A tyrosine sits beside a phenylalanine at the end of a helix in the target, an adenylyltransferase/cytidyltransferase family protein from Vibrio. This aromatic pair shares the binding site with two methionines and several charged side chains. The binder is a 73-residue minibinder that meets the site with two helices.

Target sequence: MDFACIHGRFQPFHNEHLEYLMMAKSKCEHIIIGITQPDINSLSSIYGIRKRVSSIDNPLTYNQRVEMITRVLDYFKVDKNSYSFIMFDIDDPEKIKENLNLSCKCYTTIREEWNNKKIQTLMSLGYQVEVLKEDYSPTRITSTNIREKVLNGDESWKDDVPKGCSDYLEEIDFVSVLNKNLS

Starting binder sequence: MTDEEIERELPIILRAALRAYFKFDKLKRRYGNEPRSKHKYERIEEAFRRGMIDILDLFGAADERRKRREAAQ

Predicted complex (target, then binder):
Amino acid sequence: MDFACIHGRFQPFHNEHLEYLMMAKSKCEHIIIGITQPDINSLSSIYGIRKRVSSIDNPLTYNQRVEMITRVLDYFKVDKNSYSFIMFDIDDPEKIKENLNLSCKCYTTIREEWNNKKIQTLMSLGYQVEVLKEDYSPTRITSTNIREKVLNGDESWKDDVPKGCSDYLEEIDFVSVLNKNLS
Amino acid sequence: MTDEEIERELPIILRAALRAYFKFDKLKRRYGNEPRSKHKYERIEEAFRRGMIDILDLFGAADERRKRREAAQ
């Protein structure tokens, strides 16, 4: 079976993440969806790789992100046997190797210079990495902007996320989730 | 169309279909509940969902042919 991996924080999942997922999925039989910063209760920057370590930037648990993305893939009727999830702790590279076979090709995107450090980390662990997209555009969809819109009552955030995602975020009352993390 | 052409063209088609769907979804959110047009939006939505499955199936068929070629070396 031909396996590949994508990875992201997905706080929340958005339309450019879906493009990334589907483009990678088209190149393999089974896509493994790696969720970075999976343990939101220990967001320390132990290895200094990432700057988004506050609870404000990490409102959704691992299981919530799994459910959110599953709702999107169900909406598109993607075969449930063609994808799976792992914890992709970039701050603990040893754990990545425990959860992901070295034969699994990693697809990634580059949006900022520090993305190259992530690629170097993966390659140093022995993974083959392919870049699907480089896009430094200031008009990109970002999860930070989506969270800001939600907090401000700006309903246009729903334009930036797939329907399965927007349905899930409404179901859990994402405004309430975000406000808890502000306190 | 050769296998190489398929491998080159299908990603372009998939990306275009996704981008078209994102534009459609925005319109549906704004106008999809109007009584006179609701059923048309729902039919177009189902066409996008079916089309995405069919595109992914075409990738699987192309990948199967490639694997057979490589095994026959």
């Amino acid at each position: 079976m031909d396996f590949a991996c994508i990875h992201g924080r997905f706080q929340p999942f958005h339309n450019e993440h879906l493009e990334y997922l589907m483009m990678a999925k088209s190149k393999c039989e089974h896509i493994i969806i790696g969720i970075t910063q999976p343990d939101i209760n220990s967001l320390s920057s132990i290895y200094g790789i990432r700057k988004r370590v506050s609870s404000i930037d990490n409102p959704l648990t691992y299981n919530q992100r799994v459910e959110m993305i599953t709702r999107v893939l169900d909406y598109f009727k993607v075969d449930k046997n063609s994808y799976s999830f792992i914890m992709f702790d970039i701050d603990d590279p040893e754990k990545i190797k425990e959860n992901l076979n070295l034969s699994c090709k990693c697809y990634t995107t580059i949006r900022e210079e520090w993305n190259n450090k992530k690629i170097q980390t993966l390659m140093s662990l022995g993974y083959q990495v392919e870049v699907l997209k480089e896009d430094y555009s200031p008009t990109r969809i970002t999860s930070t902007n989506i969270r800001e819109k939600v907090l401000n009552g700006d309903e246009s955030w729903k334009d930036d996320v797939p329907k399965g995602c927007s349905d899930y975020l409404e179901e859990i009352d994402f405004v309430s989730v975000l406000n808890k993390n502000l306190s | 169309m050769t296998d190489e052409e398929i491998e080159r063209e299908l990603p372009i088609i998939l990306r275009a279909a996704l981008r078209a769907y994102f534009k459609f979804d925005k319109l549906k959110r704004r106008y999809g509940n109007e009584p006179r047009s609701k059923h048309k939006y729902e039919r177009i939505e189902e066409a996008f969902r079916r089309g995405m499955i069919d595109i992914l199936d075409l990738f699987g068929a192309a990948d199967e042919r490639r694997k057979r070629r490589e095994a026959a070396q």

All structures and outcomes here are computed predictions, and none has been measured. Each trial makes one or two substitutions in the parent, meaning the best design so far, and is judged against it.

Following E46D in trial 1, the complex with the target is predicted to be about equally stable. Binder E46, on helix 2, forms a salt bridge with target K77, whereas the shorter aspartate makes no lasting contact. That bridge therefore seems to contribute little, and the starting design remains the parent.

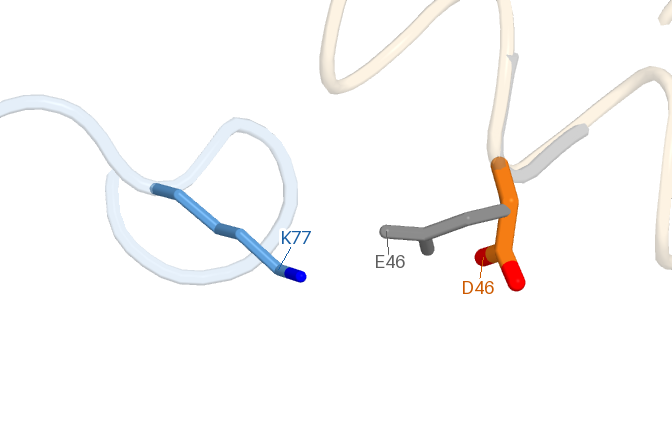
E46D beside target K77, with the old side chain in gray, the new one in orange and the target in blue. In every panel, a dashed line is a polar contact in that particular model; only those that persist from model to model count as bonds in the text.

Where A72Q is made, in trial 2, the binder's predicted affinity is preserved. This position lies at the far end of helix 2, where neither alanine nor glutamine engages the target. The substitution is not kept.

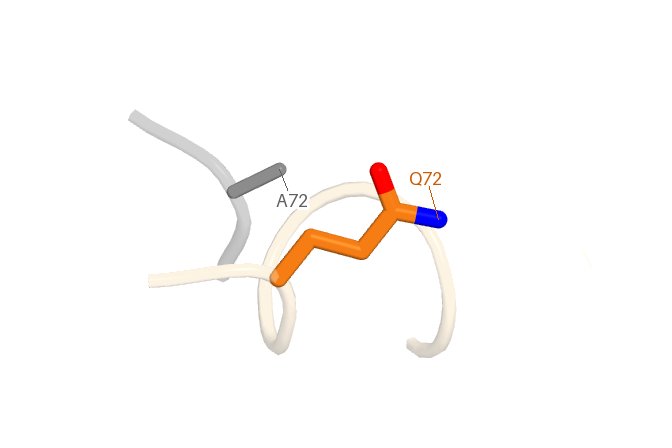
A72Q, with no target residue near enough to be drawn.

Trial 3 pairs R29H with R49W: modelled binding deteriorates sharply versus the parent. Binder R29, on helix 1, rests against target K158 and pairs with D159. Binder R49, on helix 2, lies against target Y75 and hydrogen bonds to its backbone. The variant cannot be placed reliably on the target, so its contacts are unknown, and the blame cannot be divided between the substitutions.

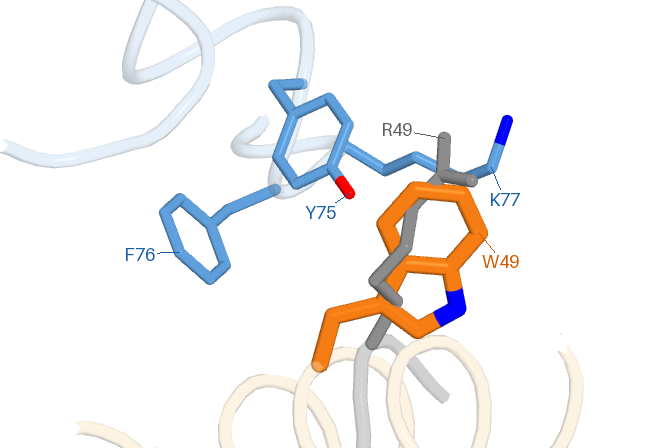
R49W with target Y75, F76 and K77.

Basically, D25L in trial 4 pushes predicted binding downward. Binder D25, on helix 1, only grazes target V161, and leucine finds no consistent partner. Nearby, binder R30 loses its salt bridge with target D159. The aspartate may help position neighbouring charged side chains, a job leucine would do poorly.

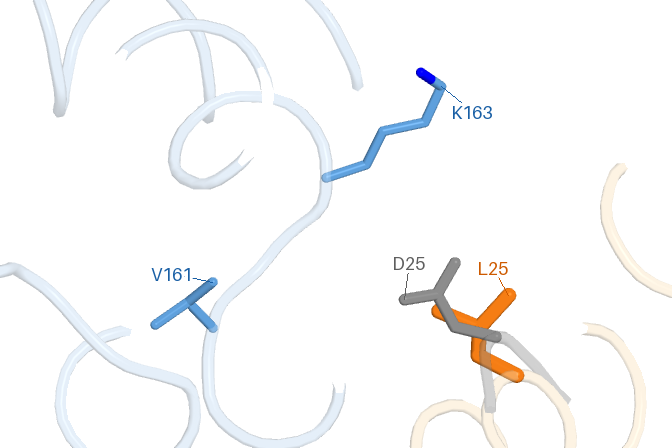
D25L with target V161 and K163.

In trial 5, E45D with R50D probably improves binding, according to the prediction. On helix 2, binder D45 keeps the hydrogen bond to target Y75 but gives up the glutamate's packing. Binder R50 has no regular partner, while D50 forms a salt bridge with target K77. Placing an acid instead of a base near a lysine plausibly helps, although neither substitution is tested alone. Binder R49 also gains contact with target F76 and binder K67 pairs with target D2, while binder Y21 lets go of target Y75. Both substitutions are carried forward.

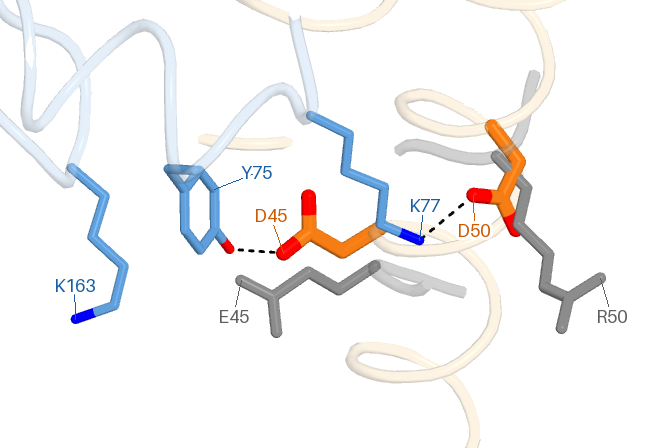
E45D and R50D with target Y75, K77 and K163.

In the F59I variant of trial 6, predicted recognition of the target is better. The phenylalanine on helix 2 touches target S26 and K27, while isoleucine touches only S26, and binder L14 loses contact with target M22. These losses do not explain the gain, though the smaller side chain may simply fit more easily. F59I joins the parent.

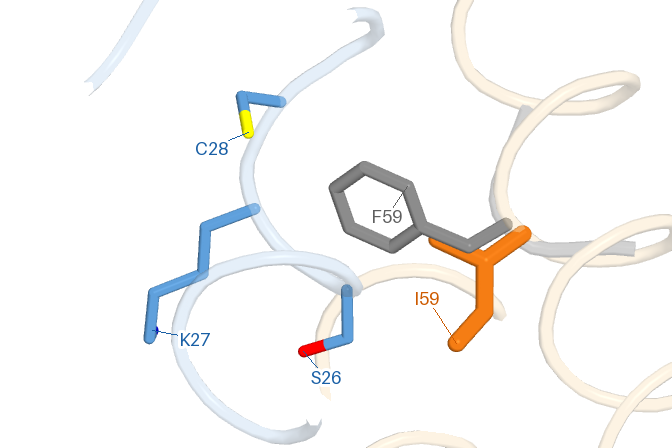
F59I with target S26, K27 and C28.

Following R15I and I53H in trial 7, the modelled complex is about as stable as before. Binder position 15, on helix 1, trades its salt bridge with target E19 for packing on M22, while still touching M23. On helix 2, histidine gives up the isoleucine's contacts with target F76 and V78 but stays against K77 and hydrogen bonds to its backbone. Binder L14 and L18 add packing too. Gains and losses may cancel, and the parent stands.

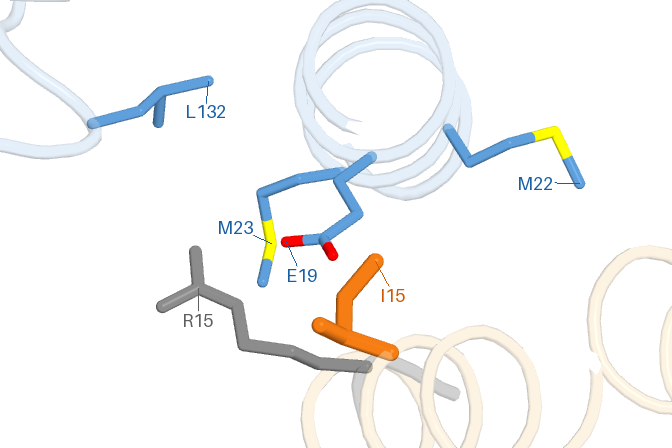
R15I with target E19, M22, M23 and L132.

Where F22K is made, in trial 8, the binder's computed affinity slips. The ring of binder F22, on helix 1, lies against target N15 and L18, and lysine retains only N15. A flexible, charged side chain is probably a poor replacement for a ring covering a leucine.

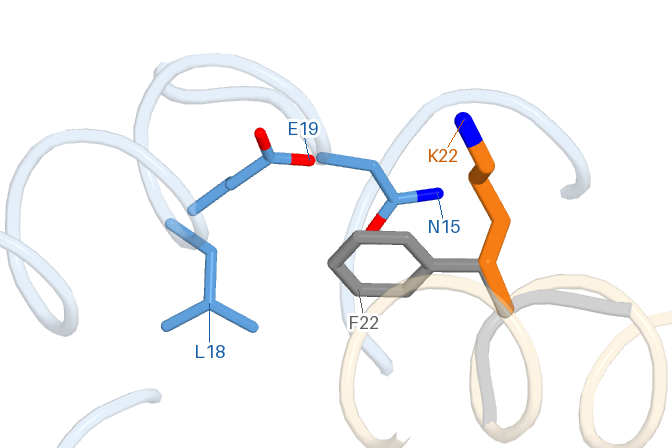
F22K with target N15, L18 and E19.

Trial 9 makes D45M: predicted binding holds steady versus the parent. Methionine loses the hydrogen bond to target Y75 and merely brushes that residue, while binder R49 gains a hydrogen bond to it. The bond from position 45 thus appears dispensable or replaceable. The parent keeps D45.

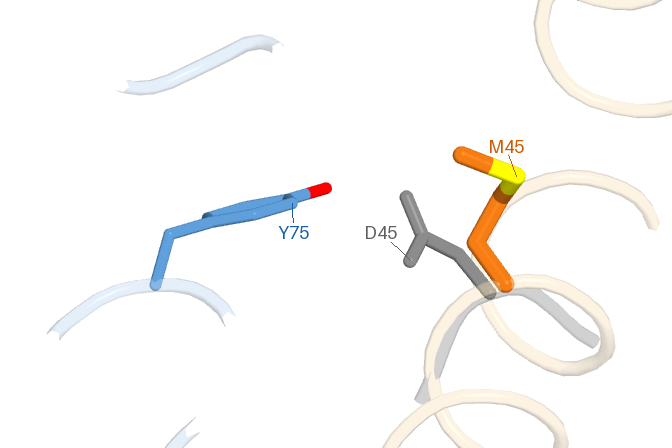
D45M with target Y75.

Basically, L14E with R15F in trial 10 pushes expected binding downward. Binder L14, on helix 1, sits against target M23, whereas glutamate only skims M22. Binder F15 contacts target E19 and M23 but cannot reproduce the arginine's salt bridge, and binder L56 loses target M22. Since trial 7 gives up the same bridge at no net cost, the new charge beside the methionines is a reasonable suspect, though the bulky ring could also matter.

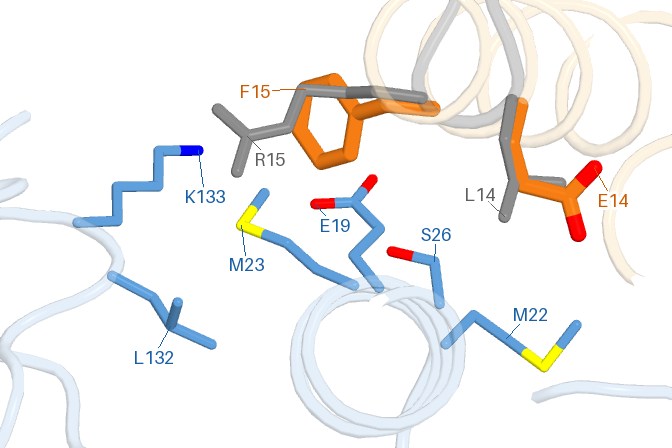
L14E and R15F with target residues including E19, M22 and M23.

In trial 11, K67R probably makes no difference to predicted binding. Near the end of helix 2, either side chain forms salt bridges with target D2 and E29, suggesting that these acids accept either shape of positive charge. The lysine stays.

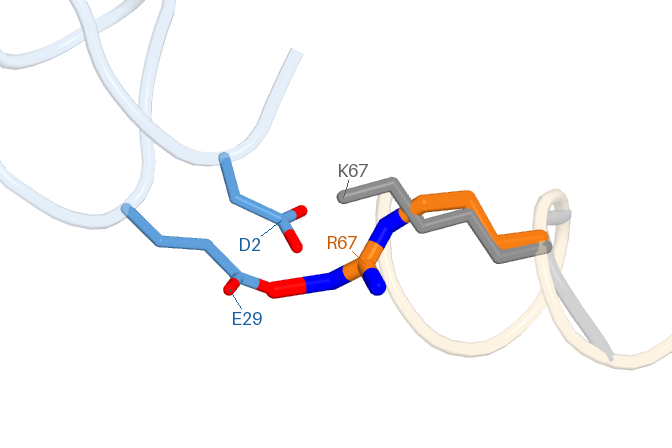
K67R with target D2 and E29.

In the variant with F22V and R29I, trial 12, modelled recognition of the target is poorer. Valine touches target N15 but lacks the ring's contact with target L18. Isoleucine preserves the packing against target K158 but has no charge to offer D159. Each substitution removes an interaction from helix 1, and either could account for the decline.

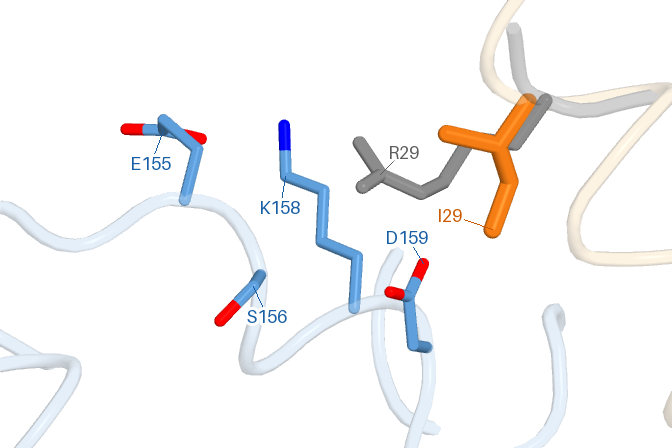
R29I with target E155, S156, K158 and D159.

Following L56Y and I59F in trial 13, the complex is predicted to be far less stable. On helix 2, tyrosine keeps the leucine's contacts with target M22, K25 and S26 and adds a hydrogen bond to the M22 backbone. However, binder position 59 loses target S26, binder I53 loses target F76, and binder K67 loses target D2. I59F reverses a favorable substitution, and two large rings a helical turn apart may also crowd this stretch of the interface.

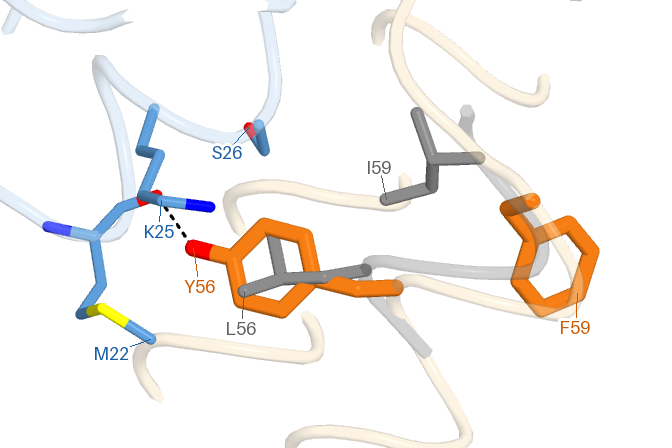
L56Y and I59F with target M22, K25 and S26.

Where M52I and L56D are made, in trial 14, predicted affinity drops. Binder I52 touches target F76 as the methionine does. Binder D56 stays against target M22 and S26, pairs with K25 and hydrogen bonds to the S26 backbone. Farther off, binder R29 exchanges its bridge to target D159 for backbone hydrogen bonds. The new polar bonds may not repay the cost of stripping water from an aspartate, but M52I could share the blame.

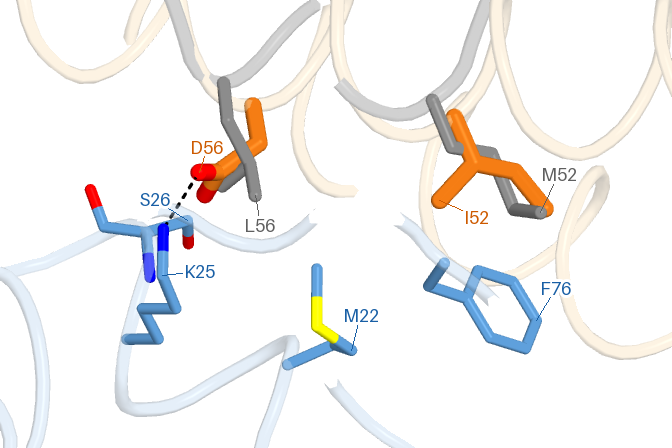
M52I and L56D with target M22, K25, S26 and F76.

Trial 15 combines P11T and Y21M: computed binding deteriorates versus the parent. On helix 1, threonine settles against target M23, which the proline hardly reaches, and methionine keeps the tyrosine's contact with target F76. These direct contacts do not explain the result. The cost may be indirect, since binder M52 comes away from target F76 and binder L56 from target K25.

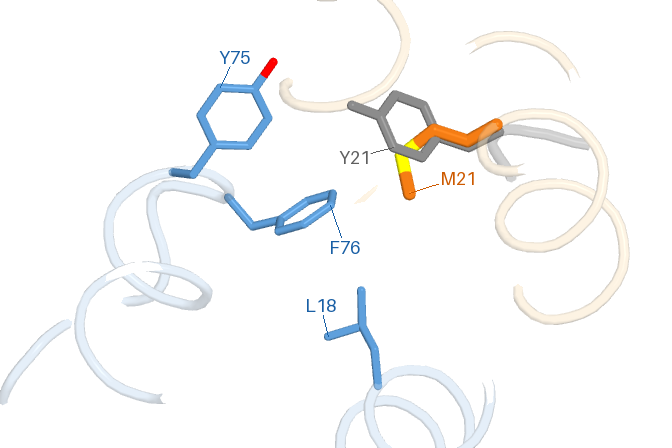
Y21M with target L18, Y75 and F76.

Basically, L18A with R49L in trial 16 pushes predicted binding steeply downward. In the parent, binder L18 on helix 1 leans on target M22, while binder R49 lies across target Y75 and F76 and bonds to the Y75 backbone. Alanine offers less nonpolar surface, and a leucine side chain cannot donate a hydrogen bond. Either loss could matter, but no dependable bound arrangement emerges to show what happens.

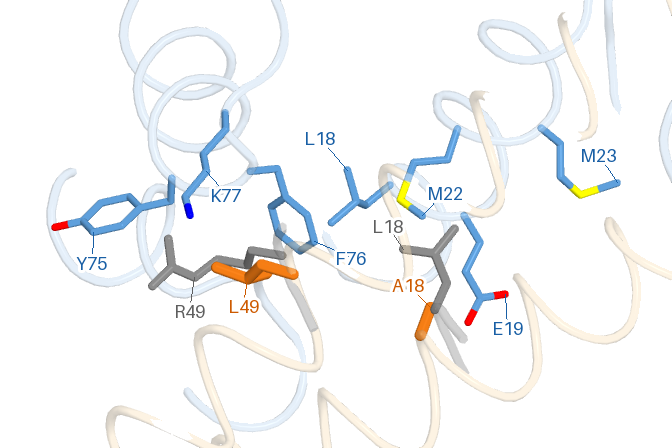
L18A and R49L with target residues including M22, Y75 and F76.

In trial 17, F22T with R29Y is expected to impair binding severely. As in trial 12, the new side chains keep their contacts with target N15 and K158 but lose target L18 and the bridge to D159. The contacts do not show why the penalty is larger here, although threonine's polarity or tyrosine's bulk might contribute.

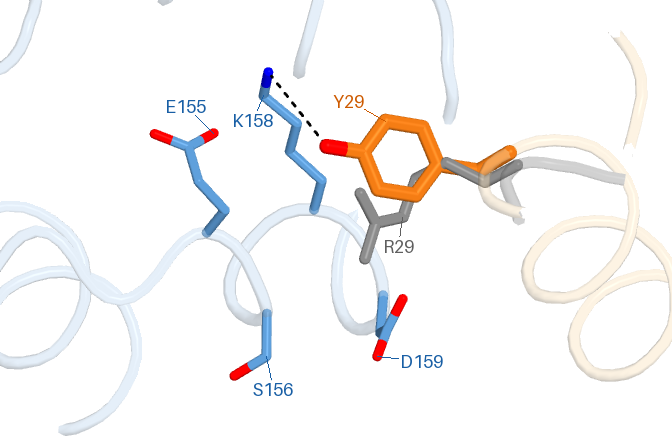
R29Y with target E155, S156, K158 and D159.

In the R49W variant of trial 18, predicted recognition of the target is poorer. Tryptophan reaches target L18, M22 and F76 but abandons Y75 and its backbone hydrogen bond. Binder M52 and I53 both lose target F76, and binder R29 swaps its bridge to target D159 for backbone bonds. With this substitution isolated, arginine looks the better fit despite the like charge of nearby target K77, perhaps because it bonds to the backbone without displacing its neighbours.

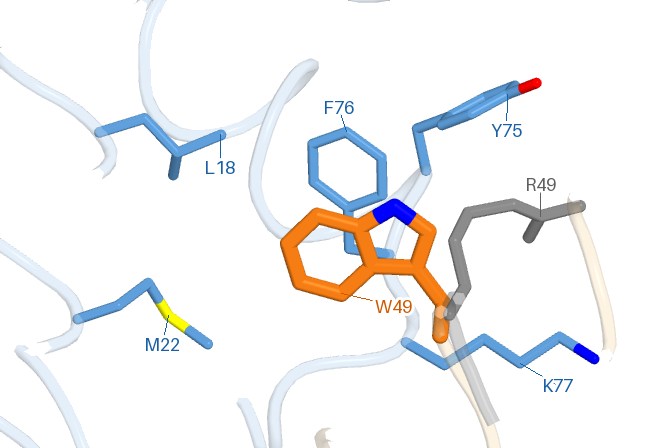
R49W with target L18, M22, Y75, F76 and K77.

The best design overall is the parent established in trial 6. It carries E45D, R50D and F59I, and is predicted to bind far better than the starting design.

Final binder sequence: MTDEEIERELPIILRAALRAYFKFDKLKRRYGNEPRSKHKYERIDEAFRDGMIDILDLIGAADERRKRREAAQ

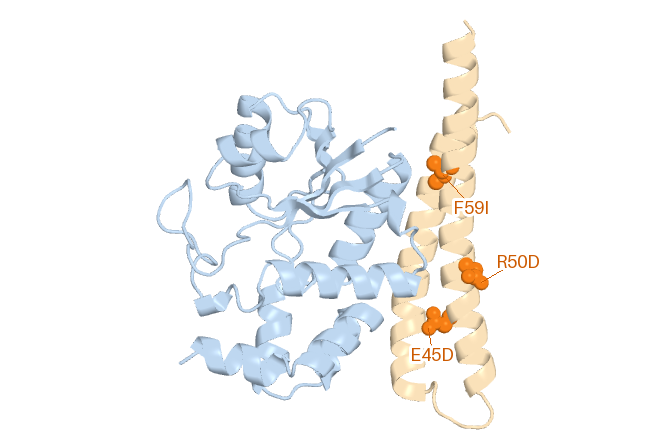
The whole final complex, with the target in pale blue, the binder in pale orange and the side chains from E45D, R50D and F59I as orange spheres.

Against this target, the predictions favor a closely fitted nonpolar centre bordered by complementary charges. Single substitutions give the clearest evidence: binder position 22 prefers phenylalanine to lysine over target N15 and L18, position 49 prefers arginine to tryptophan at target Y75 and F76, and position 59 prefers isoleucine to phenylalanine beside target S26. Paired substitutions suggest, less firmly, keeping leucines at binder positions 14, 18 and 56 against the target's methionines, binder Y21 and M52 against target F76, arginine at binder position 29 for target D159, and an acid at binder position 50 for target K77.

Binder positions 45, 46, 67 and 72 tolerate the replacements tried. The predictions disfavor leucine at binder position 25, variants that put charged or small side chains in the nonpolar centre, and those that add large rings along the contact face of helix 2, even when they gain a hydrogen bond or a salt bridge.